# Stepwise edits to a nanobody against an Hpt domain-containing protein

The target was an Hpt domain-containing protein from Desulfobacterales; the sequence shown may be one domain of it.

Target sequence: MKQTITVKSKIKKFIPQFLENTKNDIELLKKSLQAKNYDEIHRNAHSMKGYAKPFGFGYLGELAAQLQQAAKDQAFEDAESLIEELDEYYDNIEIVYS

Starting nanobody, with residues numbered sequentially along the chain: QVQLQESGGGLVQAGGSLRLSCAASGGTSSLNVMAWFRQAPGKAREFAAGINSYLRITDYEDSVKGRFTISRDNAKNTMYLQMNSLKPEDTAVYYCAASENKDVLEFSDEENYDYWGKGTQVTVSS

Backbone model:
């Protein structure tokens, strides 16, 4: 499902860095889940929650917040489901500049 | 009281390299937003490079892209500027600046910065 994100034109130059960072964070989350490293999942989710909103990616931030809580609870199935949703969201991003 | 101390300036021939350091001290745990500004003789101070380690982005003034690299060592509260392929027009006093606002995206706006260093001279000779 397409995820259309409106991003301010004045921050367009940072979007490649943002997308690369997000992809790397999602891949790290997948590895951390395999290792059941909930501390790393929590730290990574906290970081993603922080940087998502200033770039206009509010839903990314919402998923990251839920993942942070799932990691705190050590809820494997919830964390797995949220990481899969993050991965799908990332793969379906379409950006419109305003 | 936050203090910013620049070091690493000096005289270098065109084509050479310098590495500037800016150490932050004085009761802050971490300053995620830092930048280098420079002021050549008789000119207004201008943005050179900025880093936001919270948002994990960097930015550069066009004339230094590809030649300058900004980085940060969070454990040491120290920012660096690696300057390669230096030109006489890079001659300036380089100022370190830092902001307590972790959400800064407009690095070139001097009003975003709460703290400023005293500057370090870089002189590039022909």
């Amino acid at each position: 499902m397409k995820q259309t994100i409106t991003v301010k034109s004045k921050i367009k130059k940072f979007i490649p860095q943002f997308l690369e960072n997000t992809k790397n964070d999602i891949e790290l989350l997948k590895k951390s889940l395999q290792a059941k490293n909930y501390d790393e999942i929590h730290r990574n989710a906290h970081s993603m929650k922080g940087y998502a909103k200033p770039f206009g990616f509010g839903y990314l931030g919402e998923l990251a917040a839920q993942l942070q809580q799932a990691a705190k609870d050590q809820a494997f199935e919830d964390a797995e489901s949220l990481i899969e949703e993050l991965d799908e969201y990332y793969d379906n991003i379409e950006i419109v500049y305003s | 009281q936050v203090q910013l101390q620049e070091s690493g300036g000096g005289l270098v021939q065109a084509g050479g390299s310098l590495r500037l350091s800016c150490a932050a001290s004085g009761g802050t745990s971490s300053l995620n937003v830092m930048a280098w500004f420079r002021q050549a003789p008789g000119k207004a101070r201008e943005f050179a490079a900025g880093i936001n380690s919270y948002l994990r982005i960097t930015d550069y003034e066009d004339s230094v892209k590809g030649r300058f690299t900004i980085s940060r060592d969070n454990a040491k509260n120290t920012m660096y500027l690696q300057m390669n392929s230096l030109k006489p027009e890079d001659t300036a006093v380089y100022y370190c600046a830092a902001s307590e606002n972790k959400d800064v995206l407009e690095f070139s706006d001097e009003e975003n910065y709460d703290y400023w260093g005293k500057g370090t001279q870089v002189t590039v000779s022909s």

The structures described here are computed models, and changes in binding were judged by a structure prediction model's interface score, not by laboratory measurement.

## Step 1: T58V

Thr58 sat in CDR2 of the nanobody. In the starting design its backbone made a hydrogen bond to the target's Gln17, and its side chain had no listed contact. The edit exchanged the hydroxyl-bearing side chain for a purely hydrophobic one of similar size.

The modelled interface neither improved nor deteriorated, and the starting design stayed as the running best. Val58 kept the backbone hydrogen bond to Gln17, while the binder's Leu105 lost its contact with the target's Ile11. The likely reason for the flat result is that the bond came from the backbone, which the edit left in place.

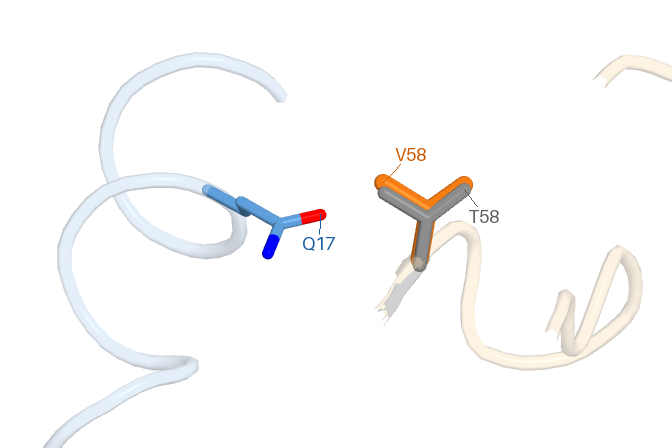
Close-up of T58V, with the old side chain in gray, the new one in orange and the target's Gln17 in blue. Throughout, dashed lines are the polar contacts of just the one model drawn; the discussion ignores those that don't recur across predictions.

## Step 2: L55I and L105A

This step changed two leucines. Leu55, in CDR2, lay against the target's Tyr51, Pro54 and Phe55. Leu105, in CDR3, touched the target's Ile11, Phe14 and Phe55. L55I kept a hydrophobic side chain but changed its shape; L105A cut the side chain back to a single methyl group.

The pair came out far behind in the prediction, and neither edit was carried forward. Ile55 held on to Pro54 alone, and Ala105 only grazed Phe14. Nearby, the binder's Arg56 gained contact with Tyr51, but Ile57 lost Gln17 and Asp59 no longer rested against Lys13. The loss of hydrophobic contact probably explains much of the drop, though the step cannot divide the blame between the two edits.

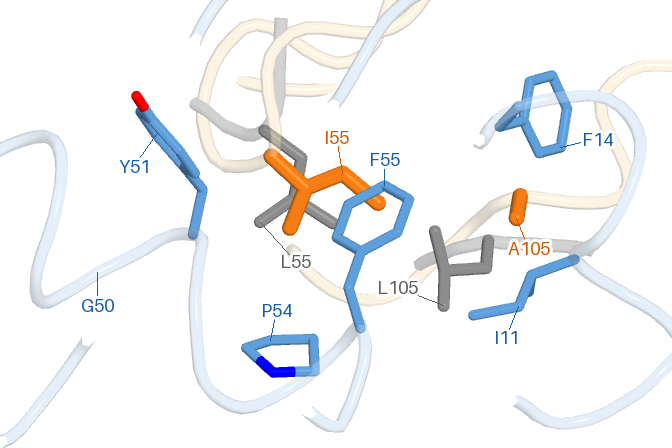
Close-up of L55I and L105A with the target's Ile11, Phe14, Gly50, Tyr51, Pro54 and Phe55.

## Step 3: D103S

Asp103, in CDR3, sat at the margin of the interface, where it made only slight contact with the target's Pro54. The edit replaced its negative charge with a small, neutral, polar side chain.

By the score, the variant was level with the running best, which remained the starting design. Ser103 had no lasting contact with the target. Elsewhere, the binder's Arg56 gained contact with Tyr51 and Asp59 lost its packing against Lys13. Asp103 had contributed so little contact that its removal probably had little to take away.

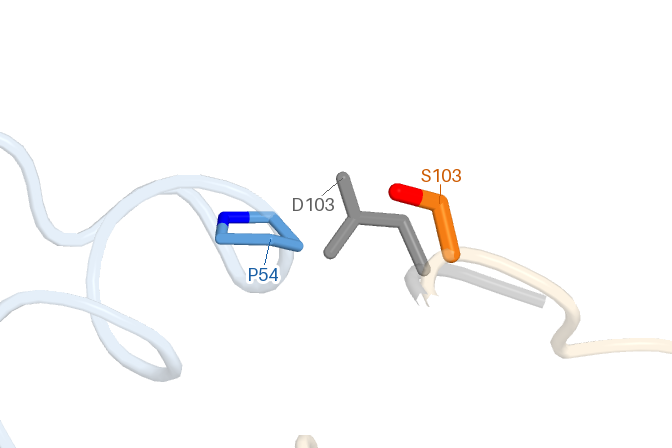
Close-up of D103S with the target's Pro54.

## Step 4: R56F and L105I

Arg56, in CDR2, did several things at once: its backbone hydrogen-bonded to the target's Asn21, its side chain lay against that residue, and its positive charge formed a salt bridge with the target's Asp25. R56F replaced that charge with an aromatic ring. The second edit, L105I, kept a hydrophobic residue at the CDR3 position that touched Ile11, Phe14 and Phe55.

The modelled interaction became much weaker, so the starting design was retained. Phe56 kept the backbone hydrogen bond to Asn21 and moved into contact with Tyr51, but the salt bridge with Asp25 was gone. Ile105 kept Ile11 and Phe14 and lost Phe55, and Asp59 lost its packing against Lys13. Losing the positive charge opposite Asp25 may have contributed, but the two edits were not separated.

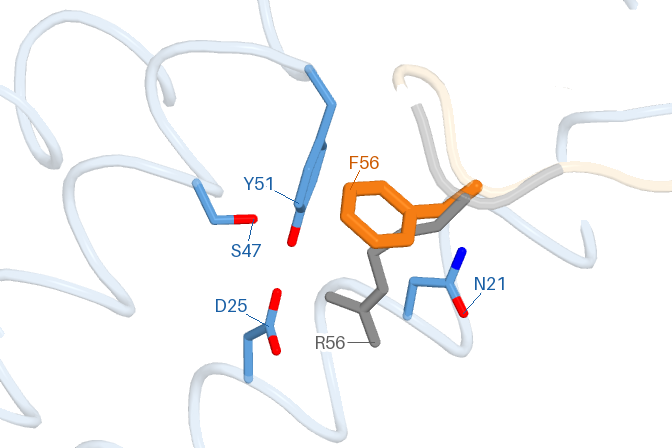
Close-up of R56F with the target's Asn21, Asp25, Ser47 and Tyr51.

## Step 5: R56G and L105F

The same two positions changed again. R56G removed the whole side chain that had paired with Asp25 and rested against Asn21. L105F put a larger, aromatic side chain where Leu105 had met Ile11, Phe14 and Phe55.

This pair was predicted to bind about as well as the running best, and the starting design was kept. Gly56 retained only the backbone hydrogen bond to Asn21. Phe105 kept all the contacts of Leu105 and added Pro54. The side chain of the binder's Tyr54 gained a hydrogen bond to the backbone of Gly50, while Ile57 lost Phe55 and Asp59 lost its packing against Lys13. One reading is that the wider reach of Phe105 offset the lost salt bridge, but the pair alone cannot show it.

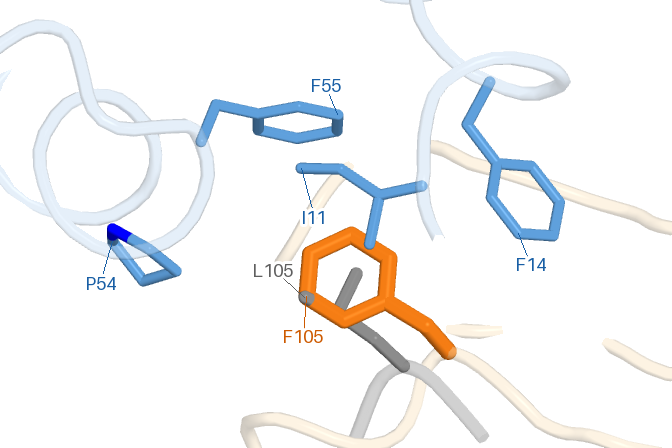
Close-up of L105F with the target's Ile11, Phe14, Pro54 and Phe55.

## Step 6: D59Y

Asp59, in CDR2, formed a salt bridge with the target's Lys13 and also lay against Lys13 and Phe14. The edit gave up the negative charge for a large aromatic side chain.

The score showed no real difference, and the starting design remained the running best. Tyr59 still rested against both Lys13 and Phe14, without the salt bridge, and the binder's Arg56 gained contact with Tyr51. Contact between the ring and Lys13 may have made up for the lost charge pairing.

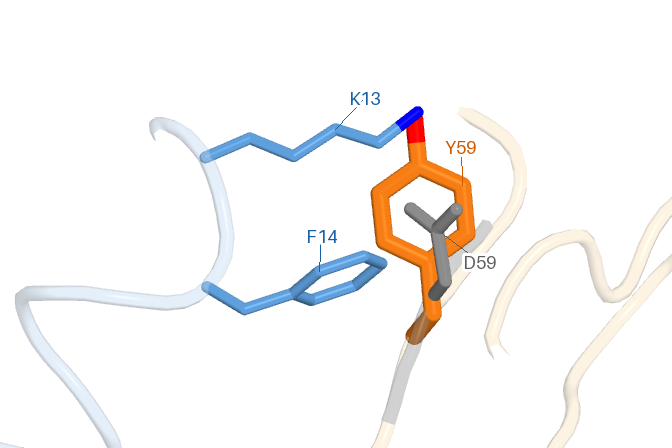
Close-up of D59Y with the target's Lys13 and Phe14.

## Step 7: R56K and I57V

Two neighbours in CDR2 changed together. Arg56 had its backbone hydrogen bond and side-chain contact with Asn21 and its salt bridge with Asp25; R56K kept the positive charge on a different side chain. Ile57 lay against the target's Phe14, Gln17 and Phe55, and I57V trimmed it slightly.

The double edit came out ahead in the prediction, and both changes were carried forward into a new running best. Lys56 kept the backbone hydrogen bond to Asn21 and the salt bridge with Asp25, and exchanged side-chain contact with Asn21 for contact with Tyr51. Val57 kept Phe14 and Gln17 but lost Phe55. Preserving the charge opposite Asp25 fits the result, yet which edit brought the gain stayed open.

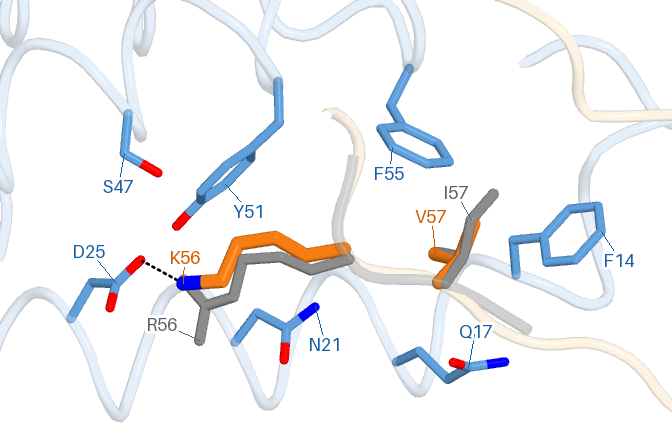
Close-up of R56K and I57V with the target's Phe14, Gln17, Asn21, Asp25, Ser47, Tyr51 and Phe55.

## Step 8: Y54D and F107Y

Tyr54, in CDR2, rested against the target's Gly50. Phe107, in CDR3, lay against the target's Phe14. Y54D replaced an aromatic ring with a short, negatively charged side chain, and F107Y added a hydroxyl group to a ring.

The modelled interface deteriorated, and the running best, with Lys56 and Val57, stood. Asp54 made only marginal contact with Tyr51 in place of Gly50. Tyr107 kept its contact with Phe14, but the binder's Leu105 lost its own. Both edits added polarity, which may have suited these positions poorly; their separate effects were not resolved.

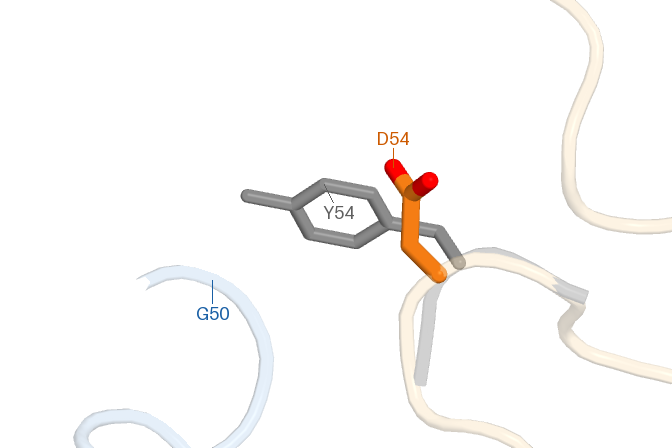
Close-up of Y54D with the target's Gly50.

## Step 9: Y54S

Position 54 was changed again, this time alone. Tyr54 still lay against Gly50 in the running best, and the edit replaced it with a small, uncharged, polar residue.

Predicted binding was essentially unchanged, so the running best kept Tyr54. Ser54 lost Gly50 and had only a light touch on Tyr51. The contact made by the tyrosine ring was therefore probably of little weight in this version of the design.

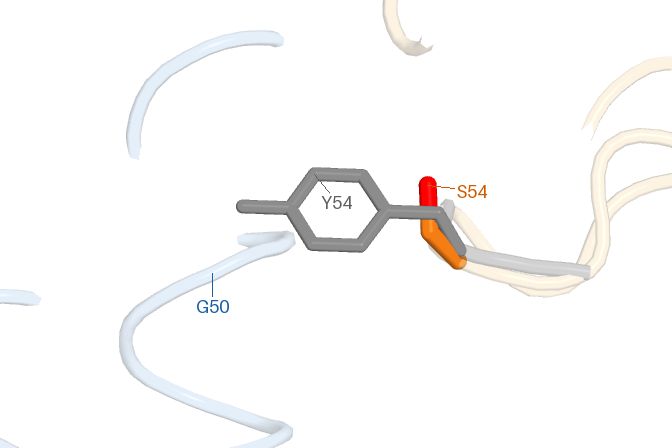
Close-up of Y54S with the target's Gly50.

## Step 10: L55V

Leu55 touched Tyr51, Pro54 and Phe55 on the target. The edit kept the side chain hydrophobic but made it smaller.

The variant was inferior by the score, and Leu55 was retained. Val55 nevertheless touched the same three target residues, so the list of contacts does not explain the loss. A smaller side chain may simply have covered less of that hydrophobic surface.

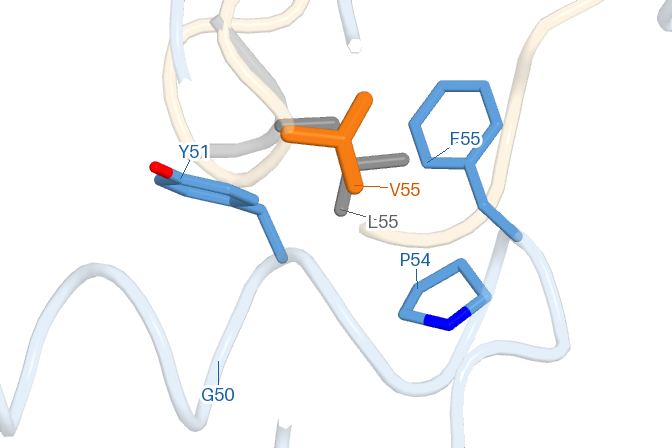
Close-up of L55V with the target's Gly50, Tyr51, Pro54 and Phe55.

## Step 11: D59S

In the running best, Asp59 formed its salt bridge with Lys13 and lay against Phe14. The edit removed the charge and left a small polar side chain.

The modelled interaction got weaker, and Asp59 stayed. Ser59 still touched Phe14 but had no contact with Lys13. Serine offers neither a charge to pair with Lys13 nor the bulk that let Tyr59 rest against it in Step 6, which probably accounts for the difference between the two variants.

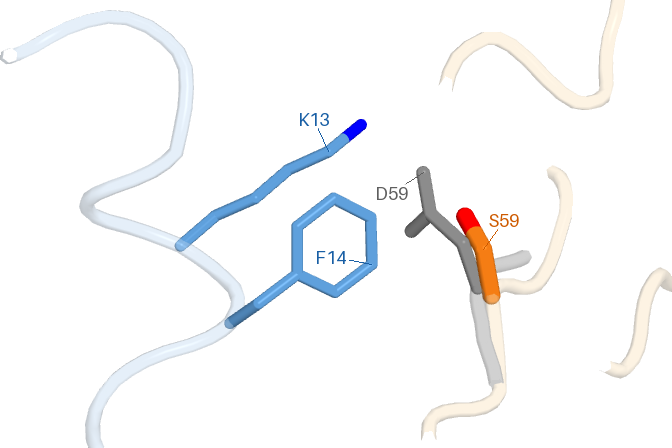
Close-up of D59S with the target's Lys13 and Phe14.

## Step 12: F107Y

This step tested one half of Step 8 by itself. Phe107 lay against the target's Phe14, and the edit added a single hydroxyl group to its ring.

F107Y was predicted to bind worse, and Phe107 was kept. Tyr107 made the same listed contact with Phe14, so the contacts do not account for the result. The added polarity beside a hydrophobic partner is a possible cause. The edit was thus unfavourable without Y54D, and may have been behind some of the loss in Step 8.

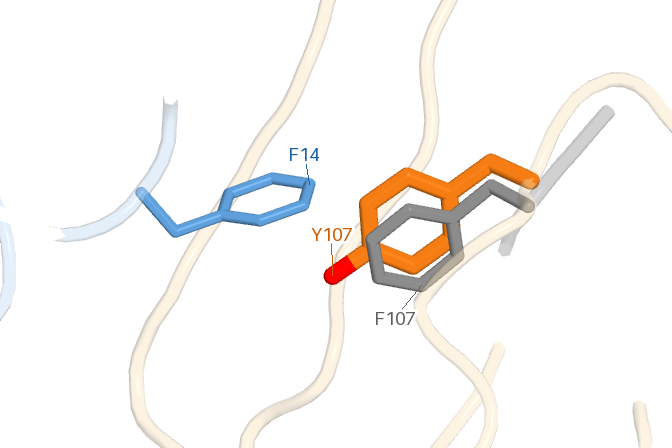
Close-up of F107Y with the target's Phe14.

## Step 13: L105F

Leu105 touched Ile11, Phe14 and Phe55 in the running best. The edit, seen earlier beside R56G, was now made alone, with Lys56 in place.

The modelled interface improved, and Phe105 joined the running best. It kept all three contacts and added Pro54, although the binder's Leu55 lost its contact with Phe55. The larger aromatic side chain probably covered more of the target's hydrophobic surface.

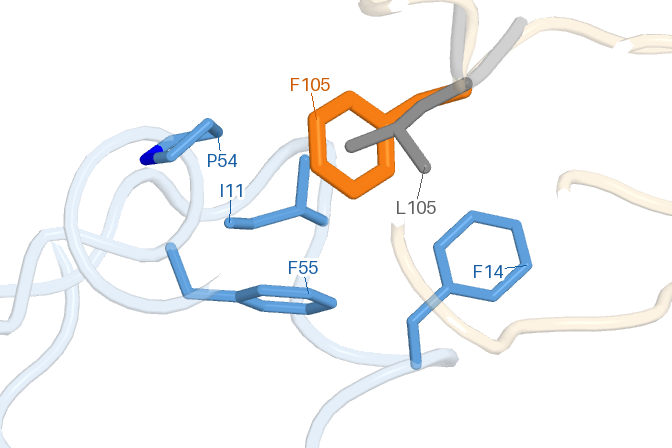
Close-up of L105F with the target's Ile11, Phe14, Pro54 and Phe55.

## Step 14: V57I and D103E

Val57 touched Phe14, Gln17 and Phe55 in the running best, and V57I restored the starting residue. Asp103 made its slight contact with Pro54, and D103E lengthened the side chain while keeping its negative charge.

The pair was superior by the score, and both edits were carried forward. Ile57 touched the same three residues as Val57 had, while Glu103 now rested firmly against Pro54. The longer reach of glutamate may have helped, but the credit cannot be assigned to either edit alone.

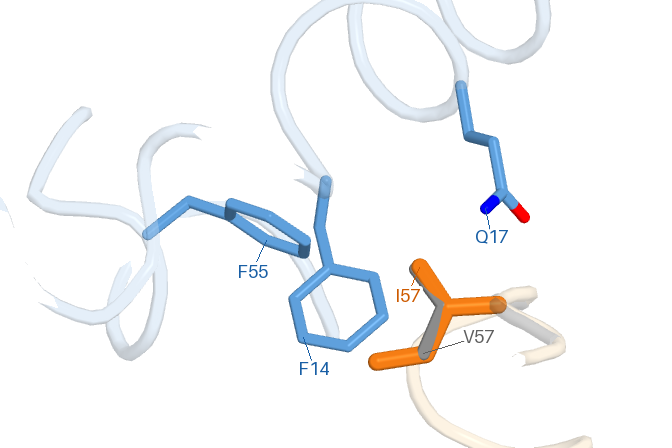
Close-up of V57I with the target's Phe14, Gln17 and Phe55.

## Step 15: I57V and F105L

Both edits returned to residues used before. Ile57 touched Phe14, Gln17 and Phe55; Phe105 touched Ile11, Phe14, Pro54 and Phe55. Each side chain was replaced by a smaller hydrophobic one.

The double edit came out behind in the prediction, leaving Ile57 and Phe105 in the running best. Val57 lost Phe55, Leu105 lost both Pro54 and Phe55, and the binder's Glu103 lost Pro54. Reduced hydrophobic contact is the likely reason, with the two contributions still mixed.

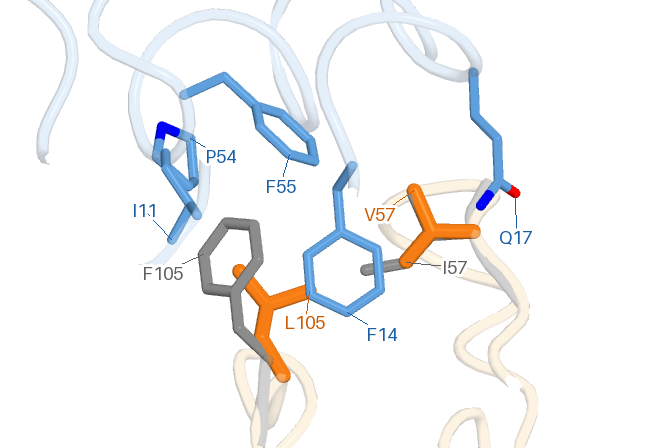
Close-up of I57V and F105L with the target's Ile11, Phe14, Gln17, Pro54 and Phe55.

## Step 16: F105L

Here the CDR3 half of the previous step was made alone. Phe105 touched Ile11, Phe14, Pro54 and Phe55, and the edit replaced its ring with a smaller, non-aromatic side chain.

The modelled interaction weakened, and Phe105 was kept. Leu105 retained Ile11, Phe14 and Phe55 but lost Pro54, the mirror image of Step 13. The smaller side chain probably covered less of the target. This change was unfavourable without I57V, whose own effect remained unknown.

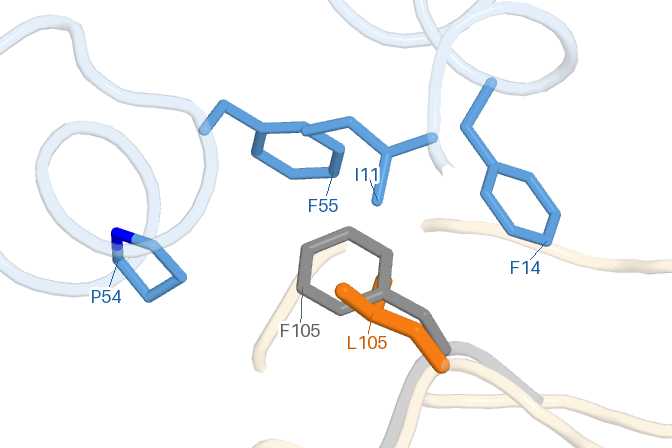
Close-up of F105L with the target's Ile11, Phe14, Pro54 and Phe55.

## Step 17: K56R and D59F

Lys56 made its backbone hydrogen bond to Asn21, lay against Asn21 and Tyr51, and formed a salt bridge with Asp25. K56R exchanged one positively charged side chain for another. Asp59 had its salt bridge with Lys13 and its contact with Phe14; D59F replaced the charge with an aromatic ring.

The prediction put this variant on a par with the running best, which was left unchanged. Arg56 reproduced every listed contact of Lys56. Phe59 lost the salt bridge but rested against both Lys13 and Phe14. Keeping the charge at 56 and contact with Lys13 at 59 may explain why the pair held level.

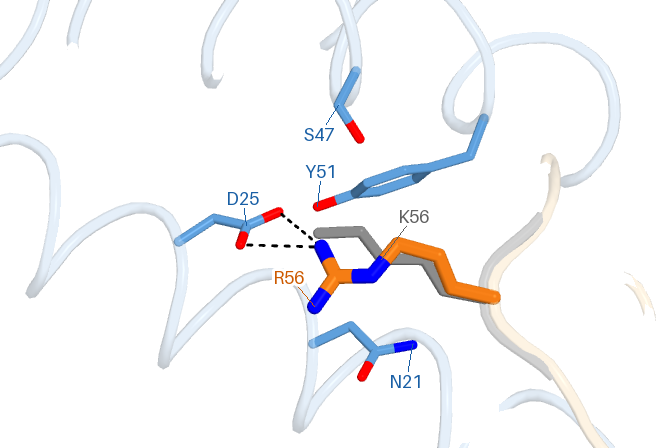
Close-up of K56R with the target's Asn21, Asp25, Ser47 and Tyr51.

## Step 18: F105V

Phe105 again touched Ile11, Phe14, Pro54 and Phe55. The edit replaced it with a much smaller hydrophobic side chain.

The variant was predicted to bind worse, and Phe105 stayed in place. Val105 touched only Ile11, and the binder's Glu103 lost its contact with Pro54. Valine was probably too small to cover the surface that phenylalanine had reached.

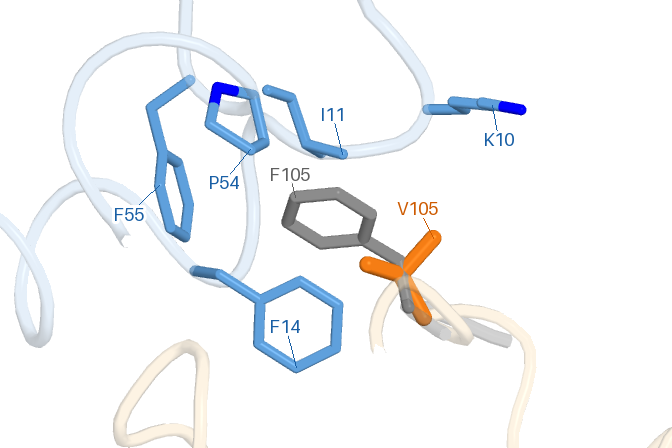
Close-up of F105V with the target's Lys10, Ile11, Phe14, Pro54 and Phe55.

## Final design

The overall best was the design reached in Step 14. It differed from the start by R56K, D103E and L105F, with Ile57 back to its original identity, and was predicted to bind far better than the starting nanobody.

Final nanobody sequence: QVQLQESGGGLVQAGGSLRLSCAASGGTSSLNVMAWFRQAPGKAREFAAGINSYLKITDYEDSVKGRFTISRDNAKNTMYLQMNSLKPEDTAVYYCAASENKEVFEFSDEENYDYWGKGTQVTVSS

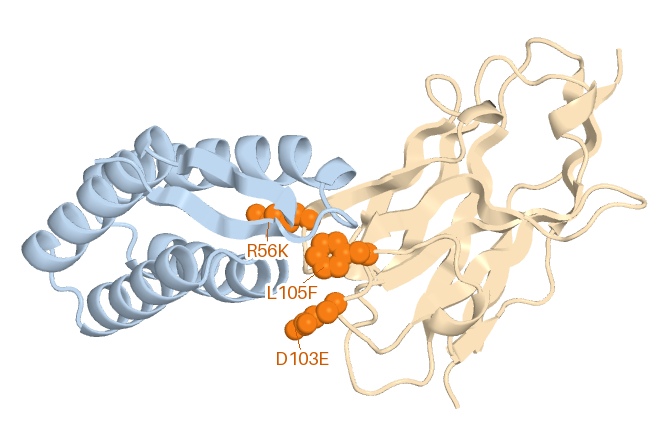
The whole final complex, with the target in pale blue, the binder in pale orange and the side chains that differ from the start as orange spheres.

## What this target wants from a binder

The predictions favored a large hydrophobic side chain at position 105, facing the target's Ile11, Phe14, Pro54 and Phe55. Phenylalanine was the best residue tried there: it beat leucine in both directions of the exchange, and valine also fell behind. Alanine and isoleucine appeared only in pairs that did much worse, so their own cost is uncertain.

Leucine was favored at position 55, against Tyr51 and Pro54. Valine was worse alone, and isoleucine was part of a pair that lost heavily. At position 107, phenylalanine against Phe14 was preferred to tyrosine, even though the contact looked the same.

Position 56 appeared to suit a positive charge facing Asp25, with lysine and arginine seemingly close. Every edit there was paired with another, so this remains an inference. At position 59, Lys13 needed a partner: aspartate offered charge, and tyrosine offered contact at no predicted cost. Phenylalanine behaved similarly in a pair, whereas serine provided neither and did worse.

Other positions gave looser guidance. Isoleucine at 57 and glutamate at 103 belonged to the best design, but their effects were never isolated. Position 58 contributed a backbone hydrogen bond to Gln17 and tolerated valine. Position 54 tolerated serine, while aspartate was tried only in a losing pair.

Overall, the predictions favored broad hydrophobic cover over Ile11, Phe14, Pro54 and Phe55, flanked by a positive charge near Asp25 and a negative charge or aromatic ring near Lys13. They advised against shrinking residues 55 and 105, adding a hydroxyl at 107, or leaving Lys13 without a partner.